Student: The target is a DNA methylase from an unclassified Wilnyevirus: MWAITATIDYVSGEWSGSKQVPTFYLDERVQGIVDRDHAKRIAAEILSTANPALILAVNMWITAERV

The starting nanobody, numbered sequentially, is: QVQLVESGGGSVQPGGSLRLSCVVSGYTYDVVVTGWFRQVPGKGLEWVSGIGRYLGTAYYADSVKGRFTISQDNAKNTVYLQMNSLKPEDTAMYYCAALGLDTRTDRTSDYWGKGTQVTVSS

Folding the sequences together gives this model.
Amino acid sequence: MWAITATIDYVSGEWSGSKQVPTFYLDERVQGIVDRDHAKRIAAEILSTANPALILAVNMWITAERV
Amino acid sequence: QVQLVESGGGSVQPGGSLRLSCVVSGYTYDVVVTGWFRQVPGKGLEWVSGIGRYLGTAYYADSVKGRFTISQDNAKNTVYLQMNSLKPEDTAMYYCAALGLDTRTDRTSDYWGKGTQVTVSS
Repeated sequence: MWAITATIDYVSGEWSGSKQVPTFYLDERVQGIVDRDHAKRIAAEILSTANPALILAVNMWITAERV
Repeated sequence: QVQLVESGGGSVQPGGSLRLSCVVSGYTYDVVVTGWFRQVPGKGLEWVSGIGRYLGTAYYADSVKGRFTISQDNAKNTVYLQMNSLKPEDTAMYYCAALGLDTRTDRTSDYWGKGTQVTVSS
């Protein structure tokens, strides 16, 4: 089980802001996760596609810890 | 570093089709989402479509749903945009863009190609 934490920085034109994502969990068996870097990449994909219209208007800071 | 090179733009008549390609090079495993934006001179960027590298989910702006299809071939590090039923309002510079995660810093960065022109006119 991987606990994911992230901060999302929103940048859209002249607007900017930051939001801490509530911790969520990835089960390596469900997602086929093989290591920490893979877990982070899957998490980044999930978070970036949650708002497809803003897909490249955000930057993220992502960590993953095994629990 | 990640680099993106677009190709496949050109001129077509209304109702025609084009297929854009975006070849991704460098740290390709860092790329988590690849997509397409377009810009008409003097206007802002408009998001067109995106695809997740690892989960493969495709997303589309309402203005292109049913006409455009995004796909990827990760063995070739290439993302495609099949554009059908093209209209004059689809005329724009089309940019491939990618979101990458640098696992050393745990931060994402975005990367952009130089663009490929699509012109739809009689």

Tutor: Every structure and binding outcome here is computed rather than measured.

Student: The first candidate is Val33Thr, in the binder's CDR1. The valine rests against target Glu45 and Ile55. What happens?

Tutor: Predicted binding is about the same, so the parent sequence stays. Threonine hydrogen-bonds to target Ser48 instead, apparently an even trade.

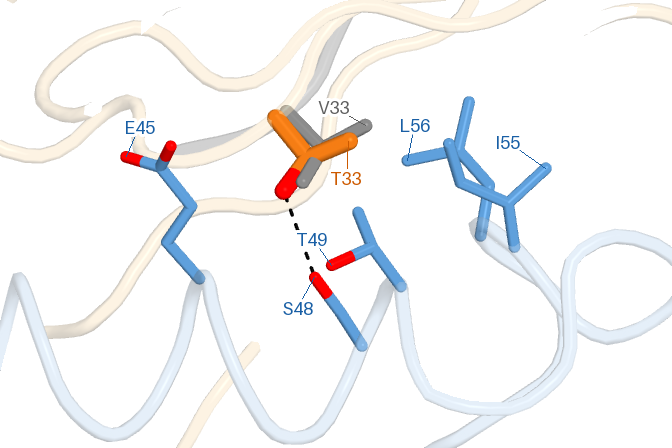
Val33Thr, with the old side chain gray, the new one orange, and target residues including Glu45, Ser48 and Ile55 blue. Each close-up shows one of several predicted models, with close polar atoms joined by dashes; the text counts only contacts that most of the models share.

Student: And Leu55His + Gly56Ser, in CDR2? Leucine contacts target Glu45 and Ile46, while glycine grazes Glu45.

Tutor: The modelled interaction holds level, and neither is kept. Histidine adds hydrogen bonds to target Gln31 and Glu45, perhaps offset by the cost of burying polar atoms. Serine finds no lasting partner.

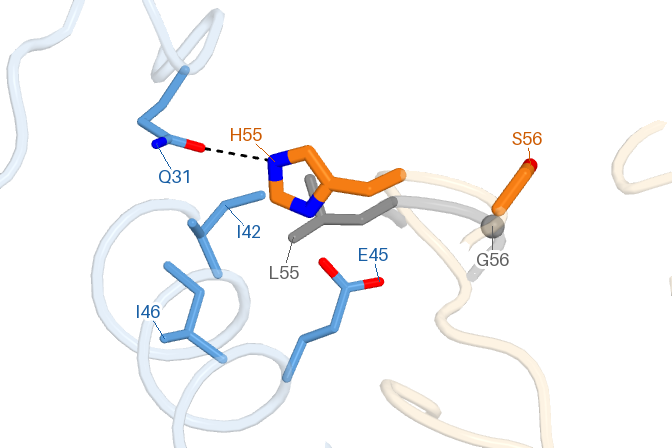
Leu55His + Gly56Ser with target Gln31, Ile42, Glu45 and Ile46.

Student: Arg107Gly removes a CDR3 side chain that salt-bridges target Asp9 and lies against Trp61.

Tutor: The prediction hardly moves, and arginine stays. Glycine only brushes target Met60 and Trp61, so the bridge seems dispensable in this parent sequence.

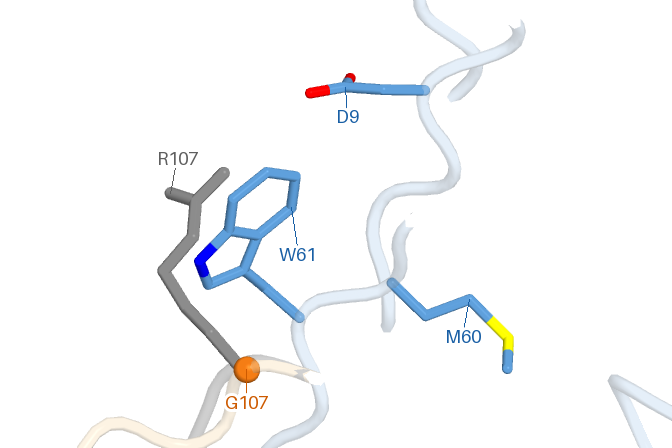
Arg107Gly with target Asp9, Met60 and Trp61.

Student: What about Tyr29Asp? This tyrosine has a backbone hydrogen bond to target Arg41.

Tutor: It is a comparable predicted binder and is not adopted. The bond persists, presumably because it needs no particular side chain.

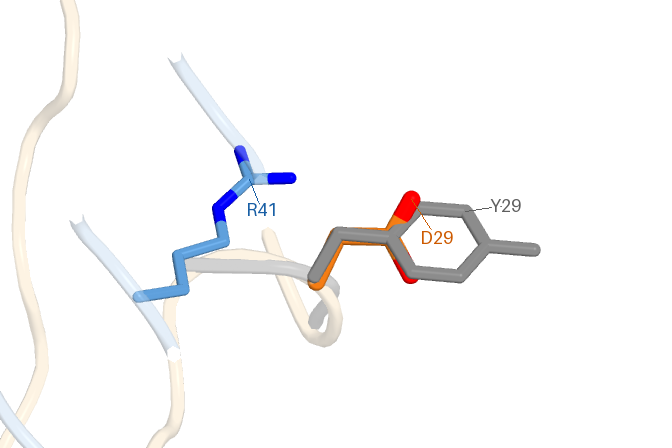
Tyr29Asp with target Arg41.

Student: Val33Thr + Asp106Asn also replaces an aspartate that salt-bridges target Lys40 and pairs backbones with Ile62.

Tutor: This is a better predicted binder and becomes the parent sequence. Thr33 bonds to target Ser48. Asn106 keeps the backbone pairing, hydrogen-bonds to target Lys40 and meets Trp61. Since Val33Thr alone changes little, the gain probably comes from asparagine or the combination.

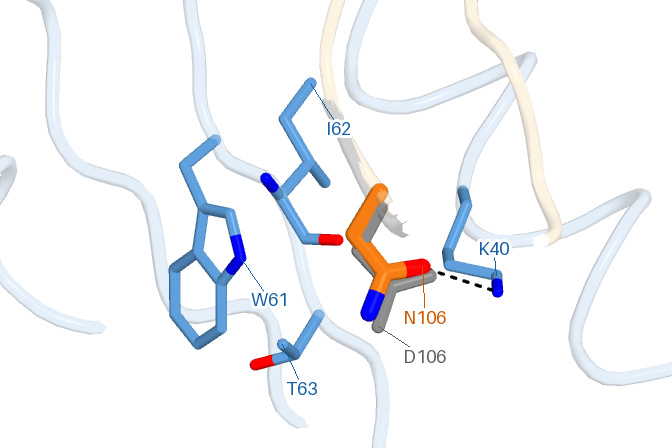
Asp106Asn with target Lys40, Trp61 and Ile62.

Student: How does Val32Phe + Arg107Tyr fare? Valine touches target Arg41, Ala44 and Glu45, and arginine still bridges to Asp9.

Tutor: The modelled interaction gets weaker, so both are dropped. Phenylalanine reaches target Met60, but the salt bridge and binder Thr33's hydrogen bond disappear. Either replacement could be responsible.

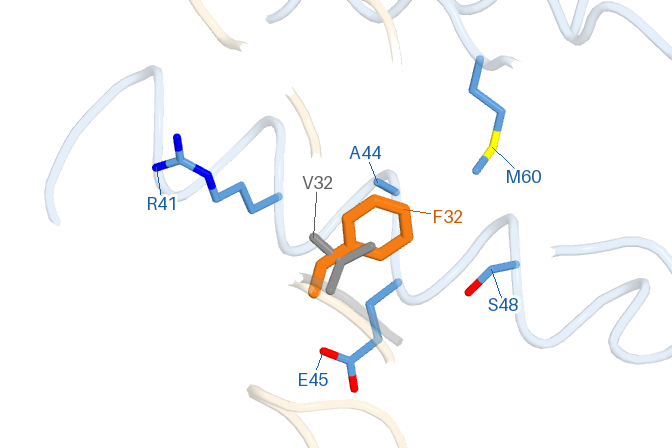
Val32Phe with target Arg41, Ala44, Glu45 and Met60.

Student: And Arg107Gln alone, beside target Asp9 and Trp61?

Tutor: It is a poorer predicted binder, so arginine remains. Glutamine keeps the Trp61 contact, but the bridge goes, as does binder Thr108's backbone pairing with target Met60. Because glycine is tolerated in the earlier parent sequence, that pairing may matter more than charge.

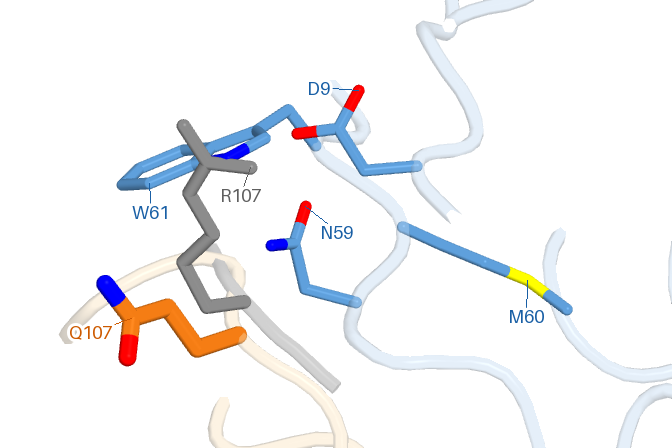
Arg107Gln with target Asp9, Met60 and Trp61.

Student: Thr33Asn + Gly52Glu changes the threonine bonded to target Ser48 and a glycine skimming Glu45.

Tutor: Predicted binding is far weaker, and the pair is discarded. No reliable bound arrangement emerges. Glutamate might crowd or repel target Glu45, though its effect is not isolated.

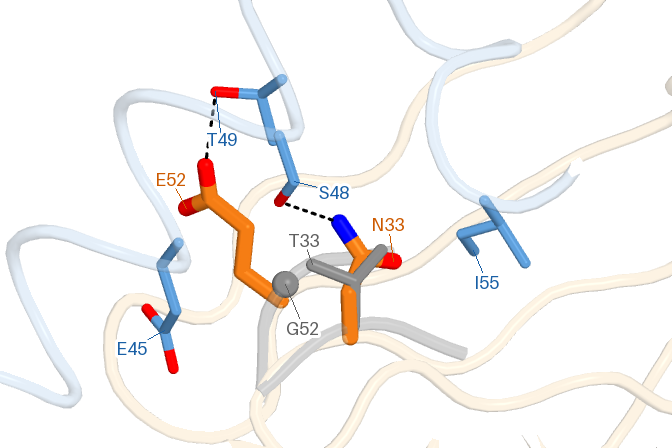
Thr33Asn + Gly52Glu with target Glu45, Ser48, Thr49 and Ile55.

Student: What of Tyr59Phe + Thr108Leu? Tyrosine leans on target Thr49, while threonine touches Met60 and hydrogen-bonds to its backbone.

Tutor: This much poorer predicted binder is set aside, and its placement is uncertain. Both replacements remove a hydroxyl, but threonine's bonds to the target backbone, making it the likelier loss.

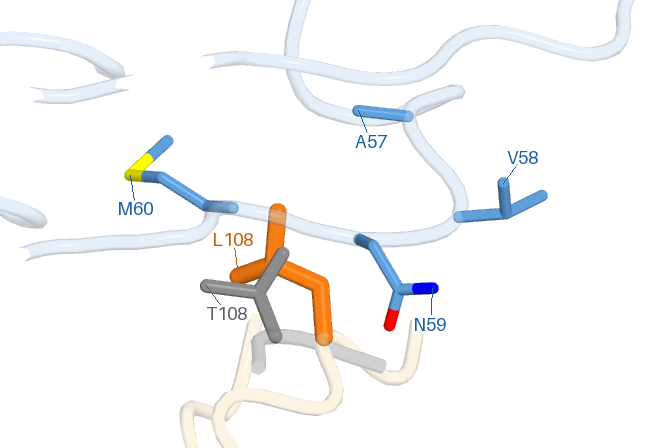
Thr108Leu with target Ala57, Val58, Asn59 and Met60.

Student: Gly52Pro + Gly56Ser replaces two glycines that lightly touch target Glu45.

Tutor: The modelled interaction weakens, so both glycines stay. Proline presses on Glu45 and serine has no stable contact, while binder Val32, Leu55 and Leu101 lose some packing. Added bulk may nudge the loops out of position.

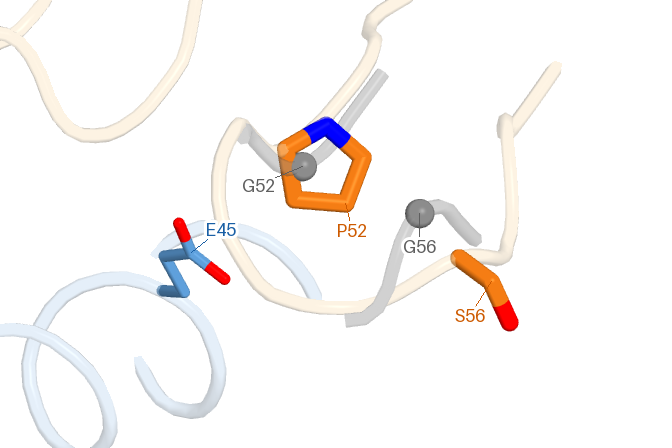
Gly52Pro + Gly56Ser with target Glu45.

Student: And Asp30Gln + Gly52Glu? Besides that glycine, it changes an aspartate salt-bridged to target Arg41.

Tutor: It is a far poorer predicted binder and is not kept. There is no trustworthy complex to inspect, but every candidate replacing binder Gly52 loses ground, suggesting little room there.

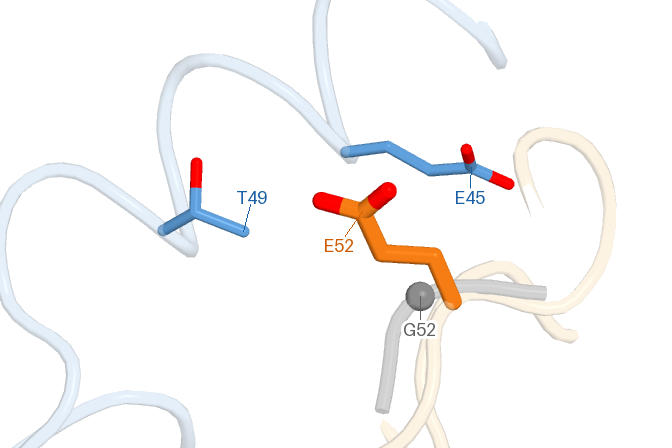
Gly52Glu with target Glu45 and Thr49.

Student: In Gly35Tyr + Asp110Asn, the glycine has no consistent target contact and the aspartate just reaches target Ile55.

Tutor: The modelled interaction gets stronger, and both join the parent sequence. Tyrosine hydrogen-bonds to target Ser48's backbone and rests on Pro52, plausibly filling empty space. Asparagine only brushes target Ile55 and Val58, but the credit cannot be divided. The gain comes despite binder Asp30 losing its salt bridge.

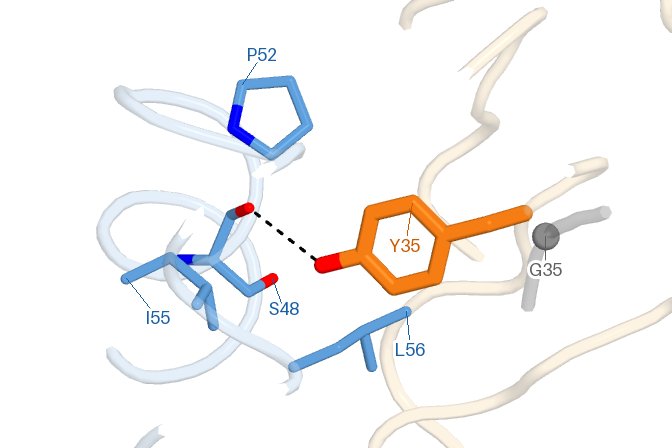
Gly35Tyr with target Ser48, Pro52 and Ile55.

Student: What about Tyr54Thr + Leu55Ser? Together the old residues cover target Arg41, Ile42 and Ile46, and both have backbone bonds to Glu45.

Tutor: Predicted binding is essentially unchanged, so the parent sequence stands. Threonine makes only glancing contact, while serine hydrogen-bonds to Glu45. New hydrogen bonds from binder Val31 and Tyr35 may compensate for the lost packing.

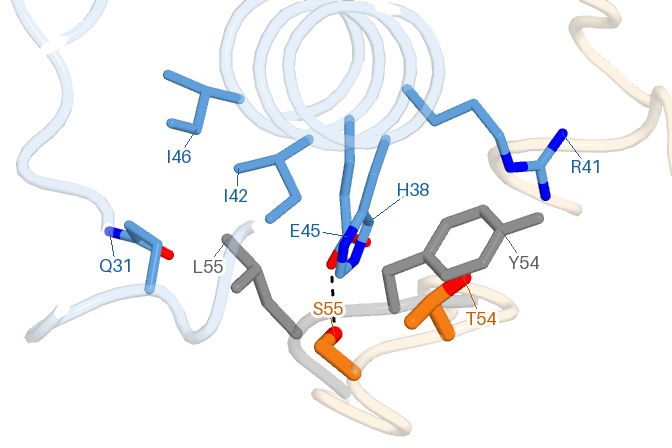
Tyr54Thr + Leu55Ser with target Arg41, Ile42, Glu45 and Ile46.

Student: Arg53Pro + Tyr59Phe alters an arginine with a backbone bond to target Glu45, and the tyrosine on target Thr49.

Tutor: The prediction is similar, and neither is retained. Proline loses the bond, while phenylalanine still meets Thr49. This tolerance further implicates Thr108Leu in the earlier Tyr59Phe + Thr108Leu result.

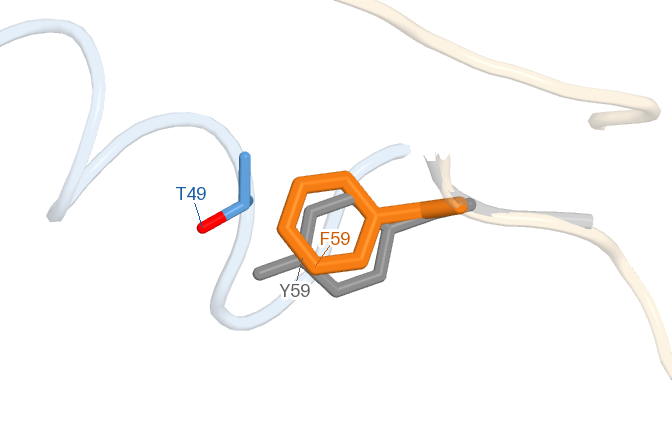
Tyr59Phe with target Thr49.

Student: And Thr57Asn + Ser109Thr? The originals scarcely reach target Glu45 and Asn59, respectively.

Tutor: Modelled binding stays level, leaving the parent sequence as it is. Neither new residue holds a contact, so these positions look peripheral.

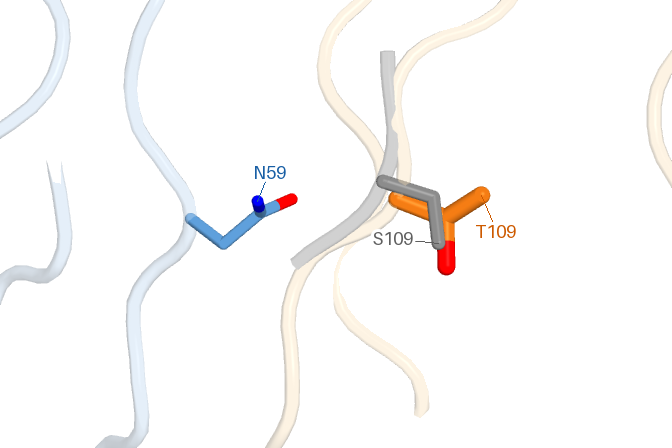
Ser109Thr with target Asn59.

Student: Leu101Phe enlarges a CDR3 residue lying against target Lys40, Arg41 and Ala44.

Tutor: That gives a better predicted binder, which is carried forward. Phenylalanine keeps those helix contacts and also reaches target Ile62 on a strand. The larger ring probably fills the space between helix and strand more completely.

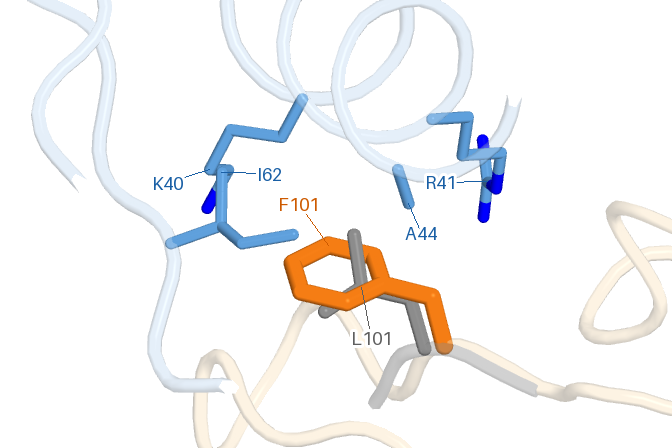
Leu101Phe with target Lys40, Arg41, Ala44 and Ile62.

Student: What does Leu99Ile do? This CDR3 leucine touches target Ser48.

Tutor: The modelled interaction strengthens, and the replacement is kept. Isoleucine contacts target Leu54 and Ile55 as well as Ser48. It is the same size as leucine but branches nearer the backbone, which seems to suit this hydrophobic patch.

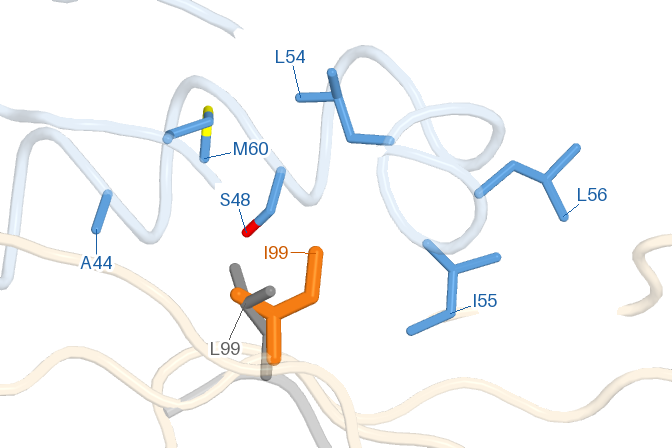
Leu99Ile with target Ser48, Leu54 and Ile55.

Student: Which design is best overall?

Tutor: Val33Thr + Gly35Tyr + Leu99Ile + Leu101Phe + Asp106Asn + Asp110Asn, a far better predicted binder than the start: QVQLVESGGGSVQPGGSLRLSCVVSGYTYDVVTTYWFRQVPGKGLEWVSGIGRYLGTAYYADSVKGRFTISQDNAKNTVYLQMNSLKPEDTAMYYCAAIGFDTRTNRTSNYWGKGTQVTVSS

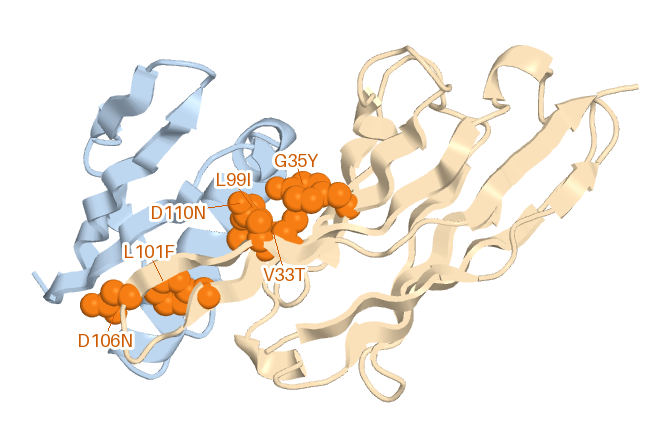
The final complex, with the target pale blue, the binder pale orange and the changed side chains as orange spheres.

Student: So what does this target want from a binder?

Tutor: The predictions favor well-fitted hydrophobic side chains against its helices, most clearly binder Phe101 by target Ala44 and binder Ile99 by target Leu54 and Ile55. They also favor a design with hydrogen-bonding side chains nearby, although these arrive in pairs: binder Thr33 and Tyr35 at target Ser48, binder Asn106 at target Lys40, and binder Asn110, which in the final model bonds to the backbone of target Ile55 and Ala57.

Along the target strand, they favor keeping binder Asn106 and Thr108 paired with the backbone of Ile62 and Met60, with Arg107 between them. Binder positions 53 to 55 are more forgiving. The replacements to avoid are glutamine at 107 and, judging only from paired changes, glutamate or proline at 52, leucine at 108, and Val32Phe + Arg107Tyr.